# Redesigning a Nanobody Against Scallop Muscle Fatty Acid-Binding Protein

The target is the muscle fatty acid-binding protein from Pectinidae, the scallop family.

Target sequence, numbered from its first residue: MAVLNGKWKLASVDNFAPYLDAIGASGEDKQRGLQGLSADHNIVQEITIDGTSVTIKTTTPLGSTESKATIGQEADQKSMDGRDLKVTYTIDGNSLVESQTGAYTSTNTRSVSGSEMIMTMTSGGVTTTRKYNKQ

Starting nanobody, numbered sequentially from its first residue: QVQLVESGGGLVQAGGSLRLSCTASGRTSDIQVMAWFRQAPGKEREFLATVYWSDGITYYMDSVKGRFTISRDKGKNTVYLQMDSLKPEDTAVYYCTAQLPGYLFKGYWGQGTQVTVSS

Computed backbone of the complex, before any changes:
């Protein structure tokens, strides 16, 4: 898990618009997500895992977020578009798995391959892949 | 709630300049970012430029970098977009948006101001 620690800059995005449709994002919120979370921008995800504590900070041109969680403990969180979620982080081998339920269901997985972090998000059979480079 | 009101749009000849303003009111103490988007006829809204409210750090899309300047006046809760060297393809409705902490996809939008650049 320590391999995920550090700052990760977004390098590529695949299939993000269909994923946003699958989680029910629409209208101007969908457009903010598509434009604001594009690989054309300086988007940085900082991950800090210390024991069972997980902190993930995401910084974009349109704002920043921070989530904190304890691995194995379900917590209330807001989705990026402000809807209510229940979120649980677990470890599966070398992957950090984020399970989201509530307003929608999504499984978000972070893993490292070489110097690249691969983040996948799957909802309703639709998967988006976002690849990050270590900073 | 935050309300945003844009002003300063109008008709201008190519090569000209306009300055747009957007004033925020209501619960403005939580604003993290203010940004400008535009929407040309038949197109999706396009992000242009942003300013982080606390430290003034800015970001620009390549299509407007060097021609457009975003700035803010925290005392007036106002963000500006100075548009120079305007081109006919800059014709659009320009929207101001404000972002609150914790919501990357969700924010407040103004009603927009029309900018028309004649050739």
């Amino acid at each position: 898990m320590a391999v995920l620690n550090g700052k990760w800059k977004l390098a590529s995005v695949d299939n993000f618009a269909p994923y946003l449709d699958a989680i029910g994002a629409s209208g101007e919120d969908k457009q903010r997500g598509l434009q604001g979370l594009s690989a054309d921008h300086n988007i940085v995800q900082e991950i800090t895992i210390d024991g069972t504590s997980v902190t993930i900070k995401t910084t974009t041109p349109l704002g920043s977020t921070e989530s904190k969680a304890t691995i194995g403990q379900e917590a209330d969180q807001k989705s990026m578009d402000g809807r209510d979620l229940k979120v649980t982080y677990t470890i599966d081998g070398n992957s950090l798995v984020e399970s989201q339920t509530g307003a929608y269901t999504s499984t978000n997985t972070r893993s490292v391959s070489g110097s690249e972090m691969i983040m996948t998000m799957t909802s309703g059979g639709v998967t988006t892949t976002r690849k990050y480079n270590k900073q | 709630q935050v309300q945003l009101v844009e002003s300063g749009g109008g008709l201008v000849q190519a090569g000209g300049s306009l300055r747009l303003s957007c004033t925020a009111s209501g619960r403005t103490s939580d604003i993290q970012v203010m940004a400008w988007f535009r929407q040309a006829p038949g197109k999706e809204r396009e992000f242009l430029a942003t300013v982080y409210w606390s430290d003034g750090i800015t970001y620009y899309m390549d299509s407007v970098k060097g021609r457009f300047t975003i700035s803010r006046d925290k005392g007036k809760n106002t963000v500006y977009l100075q548009m120079d060297s305007l081109k006919p393809e800059d014709t659009a409705v320009y929207y101001c948006t404000a972002q609150l902490p914790g919501y990357l996809f969700k924010g407040y939008w103004g009603q927009g101001t029309q900018v028309t650049v004649s050739s």

Every structure and binding effect described here was computed; nothing was measured.

## 1. T50→V and F105→Y

The first design changed T50→V in CDR2 and F105→Y in CDR3, and together they were predicted to reduce affinity severely. The starting nanobody therefore remained the template.

In the template, the T50 side chain hydrogen-bonded to the backbone of the target's P61, in a loop, and also packed against that residue. F105 reached deeper, touching F16, L20, D29, G33, L37, M80 and D81, while its backbone paired with that of M80. The changed design had no reliable predicted placement, so there were no new contacts to compare. One likely contributor is that valine has no hydroxyl and could not have kept T50's hydrogen bond. The separate effect of F105→Y is unknown.

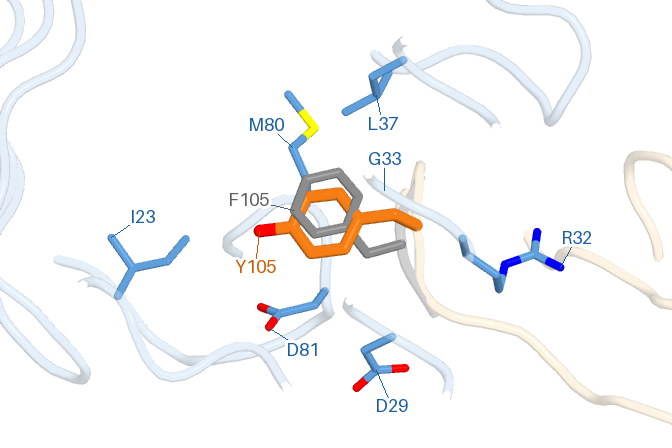
Close-up of F105→Y, with the old side chain in gray, the new one in orange and target residues including D29, L37, M80 and D81 in blue. In every panel, a dashed line is a polar contact in that particular model; only those that persist from model to model count as bonds in the text.

## 2. Y103→L and F105→L

Here two neighboring CDR3 aromatics became leucines: Y103→L and F105→L. Computed binding went up clearly, and the design became the new template.

Y103 had packed on the target's K78 and G82; L103 made only light contact with S79, M80 and G82. L105 gave up F105's contacts with F16, L20, G33 and L37, but still packed on D29, M80 and D81 and kept the backbone pairing with M80. Elsewhere, the backbone of the binder's F47 gained a hydrogen bond to Q35, while Q32 lost one to S64. The new side chains touched less of the target than the old ones, so the contacts do not explain the gain. Nor can it be assigned to either leucine alone.

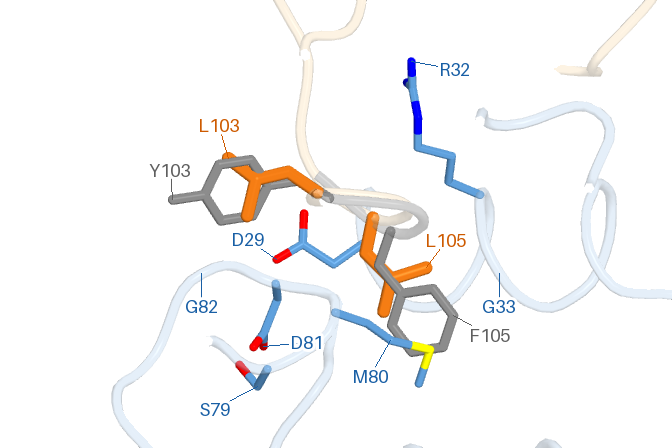
Close-up of Y103→L and F105→L, with target residues including D29, S79, M80, D81 and G82.

## 3. L105→R

A single change, L105→R, put a long, positively charged side chain in the middle of CDR3. The design scored far below the template, which was kept.

L105 had packed on the target's D29, M80 and D81, with its backbone paired to M80. R105 lost that pairing and only grazed M80 and G82. The disturbance spread: the binder's G102 lost its backbone pairing with S64, and Q99 lost its side-chain hydrogen bond to the backbone of L62. Acidic D29 and D81 might seem to invite an arginine, yet no salt bridge appeared. The likely problem is that a large, charged group replaced a compact, nonpolar one.

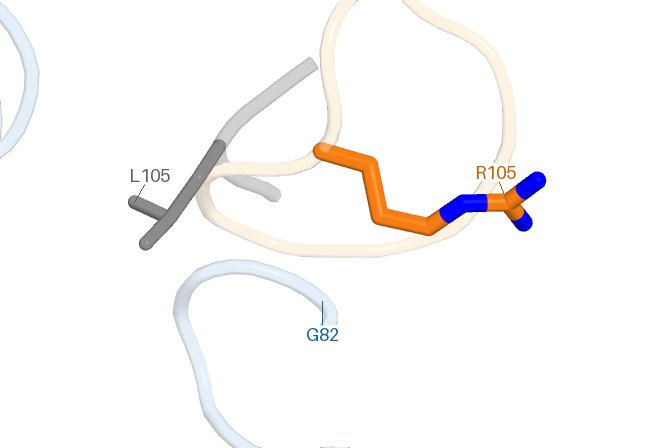
Close-up of L105→R, with the old binder laid onto the new pose and the target's G82 drawn.

## 4. G102→R, L104→Y and L105→D

Three CDR3 positions changed at once: G102→R, L104→Y and L105→D. The combination was predicted to be strongly deleterious, and the template stayed the same.

Before the changes, the backbone of G102 paired with the target's S64. L104 packed on L62, G63 and T65, and the backbones of L104 and L105 both paired with M80. No dependable pose emerged for the triple variant, so the fate of these contacts is unknown. Aspartate at 105 would have placed a negative charge near the target's acidic D29 and D81, and repulsion there may have contributed. With three changes together, no single one can be blamed.

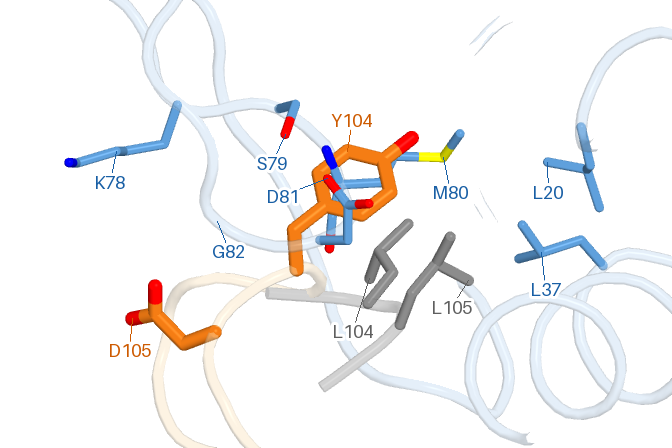
Close-up of L104→Y and L105→D, laid onto the earlier design's pose, with target residues including L37, M80, D81 and G82.

## 5. Y59→W, L105→E and K106→M

This design combined Y59→W in CDR2 with L105→E and K106→M in CDR3. A large loss of affinity was predicted, so the template did not change.

The template's Y59 packed on the target's N42, T60 and P61, and its side chain hydrogen-bonded to the backbone of N42. K106 packed on D29 and D81 and formed a salt bridge with D29. The variant's position on the target could not be predicted with confidence. Methionine carries no charge, so it could not have replaced K106's salt bridge, a plausible part of the loss. How much Y59→W or L105→E mattered cannot be separated out.

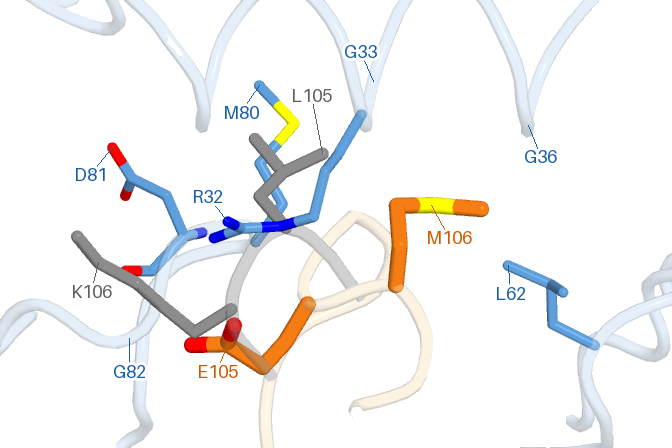
Close-up of L105→E and K106→M, with target residues including R32, L62, M80 and D81.

## 6. T97→L and G102→P

T97→L and G102→P were tested together in CDR3. The pair was predicted to be neutral overall, and the template was retained.

T97 had only skimmed the target's R32, and L97 did the same. At 102, the glycine's backbone pairing with S64 disappeared, leaving P102 in slight contact with T65 and K78. Proline lacks the backbone N–H of other residues, which probably limited its pairing. Q99 also lost its hydrogen bond to R32, but the binder's L103 gained packing on G82 and L104 gained packing on M80. These gains may have offset the losses, though the contacts alone cannot settle it.

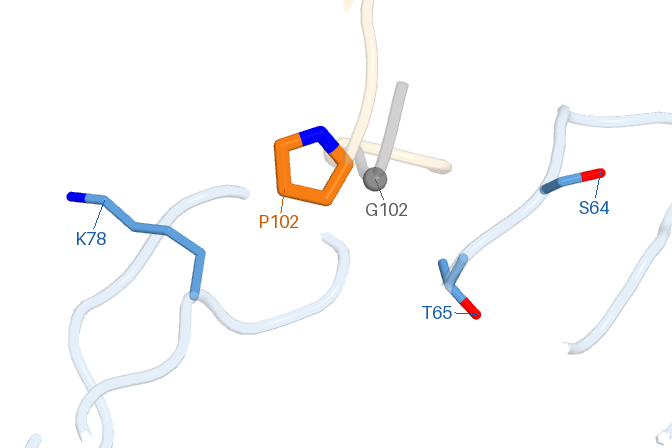
Close-up of G102→P, with the target's S64, T65 and K78.

## 7. Q99→V, L104→I and K106→I

Three CDR3 residues took on branched, nonpolar side chains: Q99→V, L104→I and K106→I. The design scored below the template by a clear margin and was not carried forward.

Q99 had hydrogen-bonded through its side chain to the target's R32 and to the backbone of L62. V99 merely brushed both residues. I104 kept L104's contacts and backbone pairing, and added packing on L37 and M80. I106 still packed on D81 but lost both the contact and the salt bridge with D29. The likely cost was in polar interactions, since neither valine nor isoleucine can make them through its side chain. The design does not show whether position 99 or 106 mattered more.

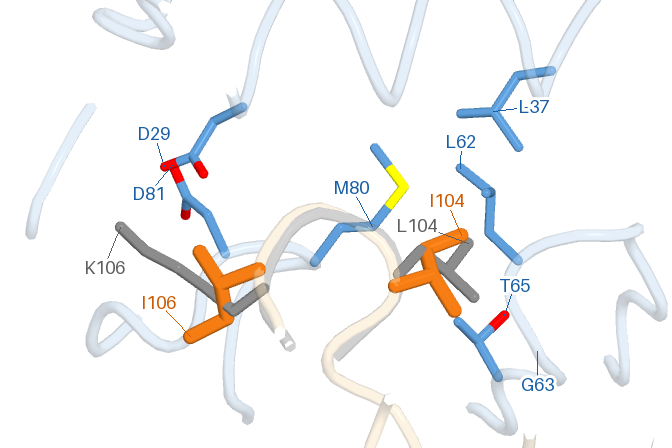
Close-up of L104→I and K106→I, with target residues including D29, L37, L62, M80 and D81.

## 8. Y59→R and T97→P

Y59→R in CDR2 was paired with T97→P in CDR3. Computed binding dropped steeply, leaving the template in place.

Y59 lay over a target loop, packing on N42, T60 and P61 and hydrogen-bonding to the backbone of N42. T97 had little contact with the target, touching R32 only lightly. The prediction gave no trustworthy arrangement for the new pair. Arginine at 59 would have removed the aromatic ring that rested on this loop, which may have hurt. Proline at 97 could also have contributed, and the two effects were never separated.

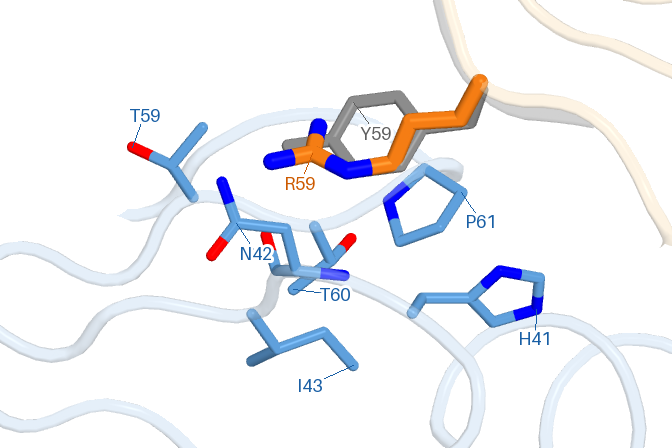
Close-up of Y59→R, laid onto the earlier design's pose, with target residues including H41, N42, T60 and P61.

## 9. T50→I and G107→E

The changes here were T50→I in CDR2 and G107→E near the end of CDR3. Together they were expected to reduce affinity greatly, and the template stood.

As before, the template's T50 hydrogen-bonded to the backbone of the target's P61 and packed on it. G107 came only marginally close to R32. The changed complex could not be placed reliably. Isoleucine, like valine, lacks the hydroxyl needed for T50's hydrogen bond, so losing that bond is a reasonable suspect. G107→E put an acidic side chain near basic R32, but any benefit from that pairing did not rescue the design.

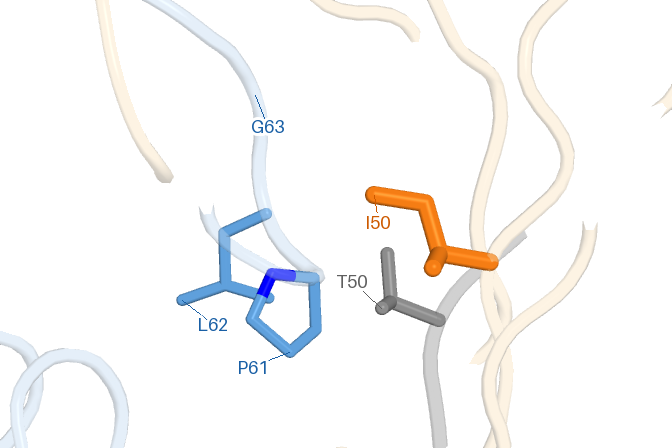
Close-up of T50→I, with the target's P61, L62 and G63.

## 10. L105→N, K106→E and G107→L

Three consecutive CDR3 residues changed: L105→N, K106→E and G107→L. The set was predicted to be highly deleterious, and none of it was kept.

In the template, L105 packed on the target's D29, M80 and D81, K106 formed its salt bridge with D29, and G107 lay near R32 with little contact. No confident arrangement was available for the variant. Replacing lysine with glutamate reversed the charge beside D29 and D81, so repulsion probably replaced attraction. Asparagine at 105 and leucine at 107 may have added to the loss, but their shares are unknown.

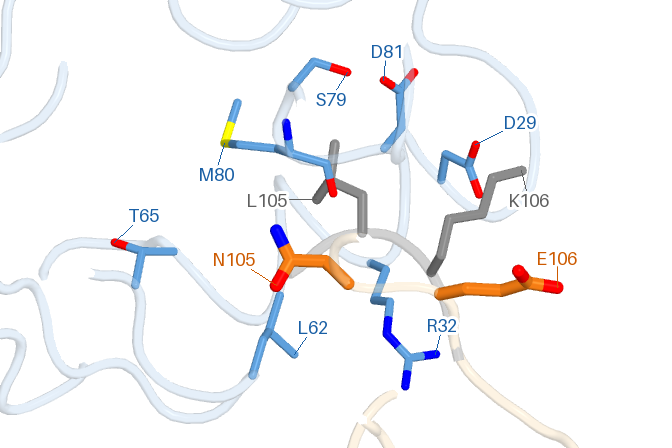
Close-up of L105→N and K106→E, laid onto the earlier design's pose, with target residues including D29, R32, M80 and D81.

## 11. L104→V

L104→V, tested alone, shortened a nonpolar side chain in CDR3. It was predicted to be neutral, and the template was left as it was.

L104 had packed on the target's L62, G63 and T65, with its backbone paired to M80. V104 preserved all of these contacts and the pairing, and also packed on M80. The likely reason for so little change is that valine, though smaller, is still nonpolar and suited the same surface.

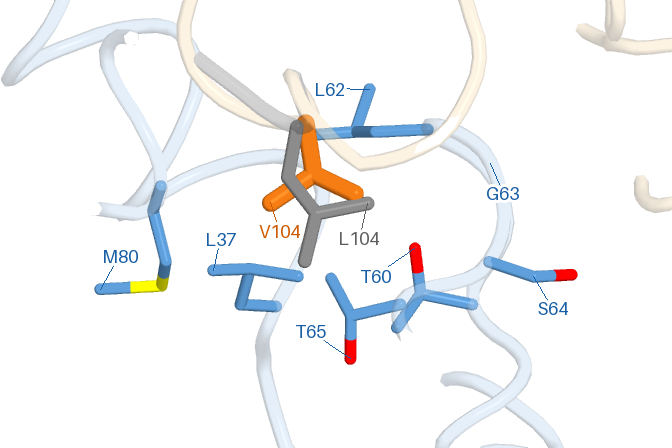
Close-up of L104→V, with target residues including L37, L62, G63, T65 and M80.

## 12. Q32→E

In CDR1, Q32→E exchanged a neutral side chain for a negatively charged one of similar size. It was predicted to be beneficial, a clear gain, and became part of the template.

Q32 had packed on the target's G63 and S64 and hydrogen-bonded to the backbone of S64. E32 kept all of this and added a hydrogen bond to the side chain of S64. The binder's L104 also gained packing on S64 and M80, while Y52 lost a hydrogen bond to S64. The carboxylate probably suited this polar serine, since its negative charge can strengthen hydrogen bonding to a hydroxyl. Because this was a single change, the gain belongs to Q32→E.

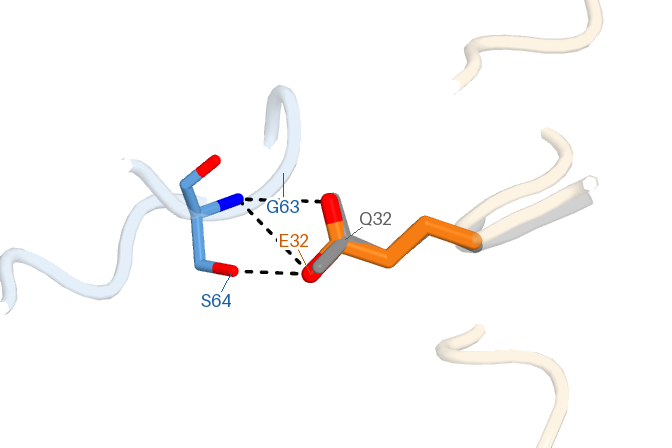
Close-up of Q32→E, with the target's G63 and S64.

## 13. P101→K, L104→I and K106→P

This CDR3 design joined P101→K, L104→I and K106→P. It scored far below the template, so all three changes were dropped.

P101 had lightly touched the target's S64; K101 found no lasting contact. I104 retained L104's packing and backbone pairing with M80, and its backbone gained a hydrogen bond to R32. At 106, proline still packed on D81 but lost the contact and salt bridge with D29. That lost charge pairing is the most visible cost at the changed positions, though it may not account for the whole drop.

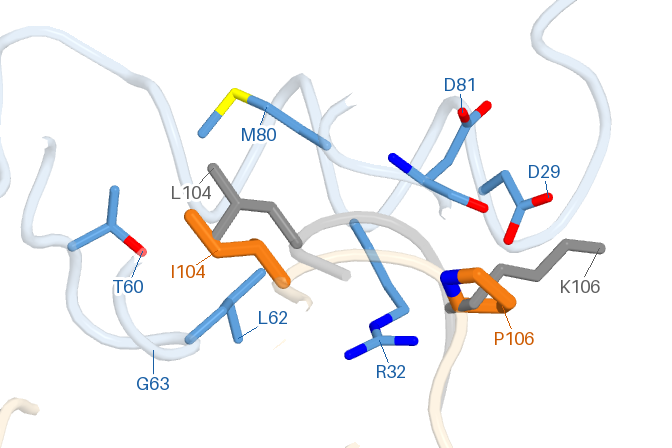
Close-up of L104→I and K106→P, with target residues including D29, R32, L62, M80 and D81.

## 14. Q99→I

Q99→I replaced a polar CDR3 side chain with a nonpolar one. A clear loss of affinity was predicted, and Q99 stayed in the template.

Q99 had hydrogen-bonded to the target's R32 and to the backbone of L62, while packing on L62. I99 kept only the packing. Isoleucine's side chain cannot hydrogen-bond, which probably explains much of the loss. The binder's V33 also lost its contact with G63. As a single change, this isolates the value of glutamine over isoleucine at 99.

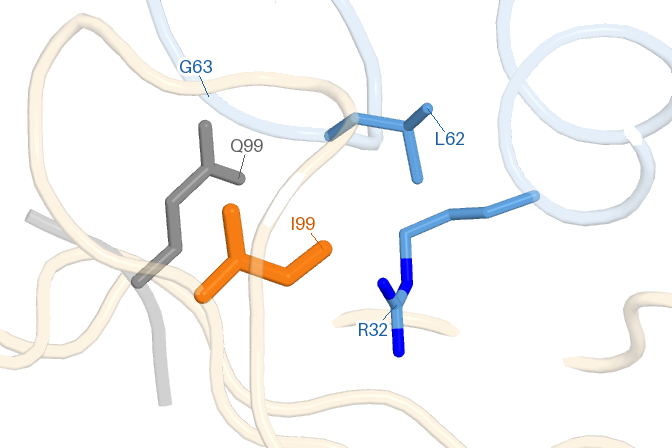
Close-up of Q99→I, with the target's R32, L62 and G63.

## 15. V33→S, Y59→W and G102→Q

One change was made in each CDR: V33→S, Y59→W and G102→Q. Affinity was expected to improve clearly, and all three entered the template.

S33 only grazed the target's L62 and G63, where V33 had packed on G63. W59 lost Y59's hydrogen bond to the backbone of N42 but packed across H41, N42, I43, T59, T60 and P61. Q102 kept the backbone pairing with S64, packed on T65 and hydrogen-bonded through its side chain to the backbone of E66. Tryptophan's larger aromatic surface probably helped it cover more of the target, but the gain belongs to the trio as tested.

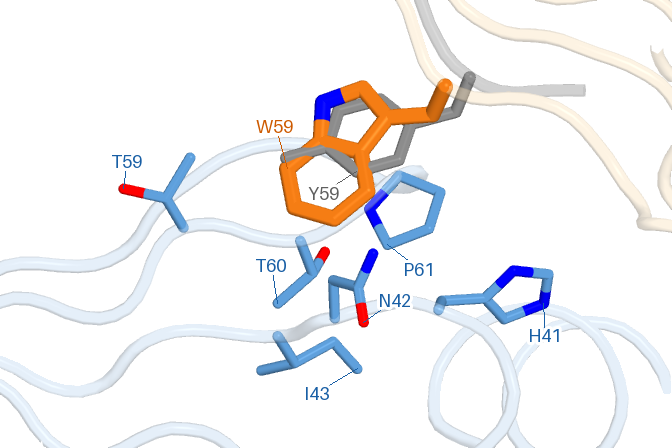
Close-up of Y59→W, with the target's H41, N42, I43, T59, T60 and P61.

## 16. Q102→H and G107→W

Q102→H and G107→W were introduced together in CDR3. They were predicted to cause a large loss, and the template was unchanged.

Q102 had paired with S64 through its backbone, packed on T65 and reached the backbone of E66 with its side chain. G107 sat at the edge of the interface, close to the target's R32. The variant had no dependable placement, so its contacts cannot explain the result. Tryptophan is far bulkier than glycine and may have crowded this edge; the effect of histidine remains unresolved.

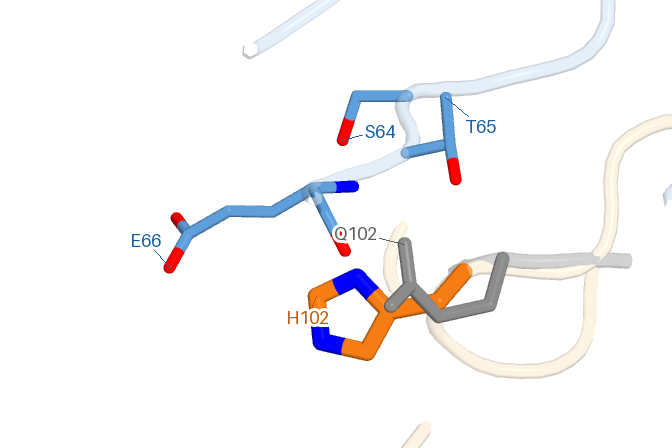
Close-up of Q102→H, with the target's S64, T65 and E66.

## The best design

The best design was the template from design 15, carrying Q32→E, V33→S, Y59→W, G102→Q, Y103→L and F105→L. Its predicted affinity was far above that of the starting nanobody.

Best design sequence: QVQLVESGGGLVQAGGSLRLSCTASGRTSDIESMAWFRQAPGKEREFLATVYWSDGITWYMDSVKGRFTISRDKGKNTVYLQMDSLKPEDTAVYYCTAQLPQLLLKGYWGQGTQVTVSS

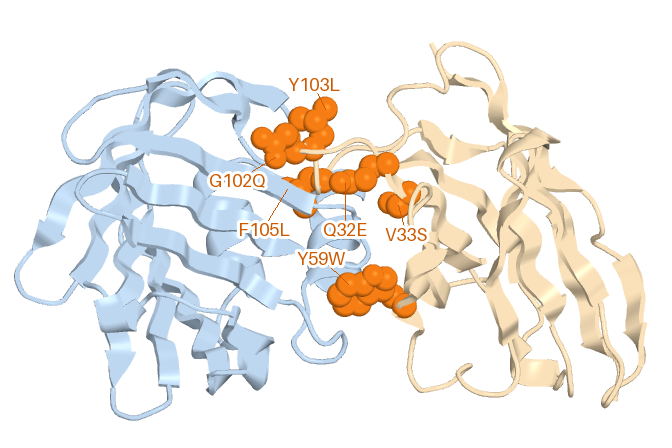
The whole complex, with the target in pale blue, the binder in pale orange and the side chains that differ from the start as orange spheres.

## What this target wants from a binder

The predictions favor a binder that combines polar contacts with compact, nonpolar packing. At 32, glutamate is the best-supported choice, meeting the target's S64. At 99, glutamine is favored for its hydrogen bonds to R32 and the nearby loop backbone; isoleucine alone was costly, and valine appeared in a weaker combination.

Position 104 needs a nonpolar side chain against L62, G63 and T65, and leucine and valine were predicted to be nearly equivalent. Leucine is favored at 105, beside M80 and D81. Arginine was clearly poor there, and the designs with aspartate, glutamate or asparagine also failed, though alongside other changes. Lysine at 106 is worth keeping for its salt bridge with D29: every design that replaced it lost predicted affinity, although none tested it alone.

More tentatively, threonine suits 50, where it can hydrogen-bond to the backbone of P61. A broad aromatic at 59 covers the loop around N42 and P61, and tryptophan belonged to a successful trio despite appearing in an earlier failure. Glutamine at 102 came from that same trio. Glycine at 107 is the cautious choice, since every design that replaced it fared much worse, always with other changes present.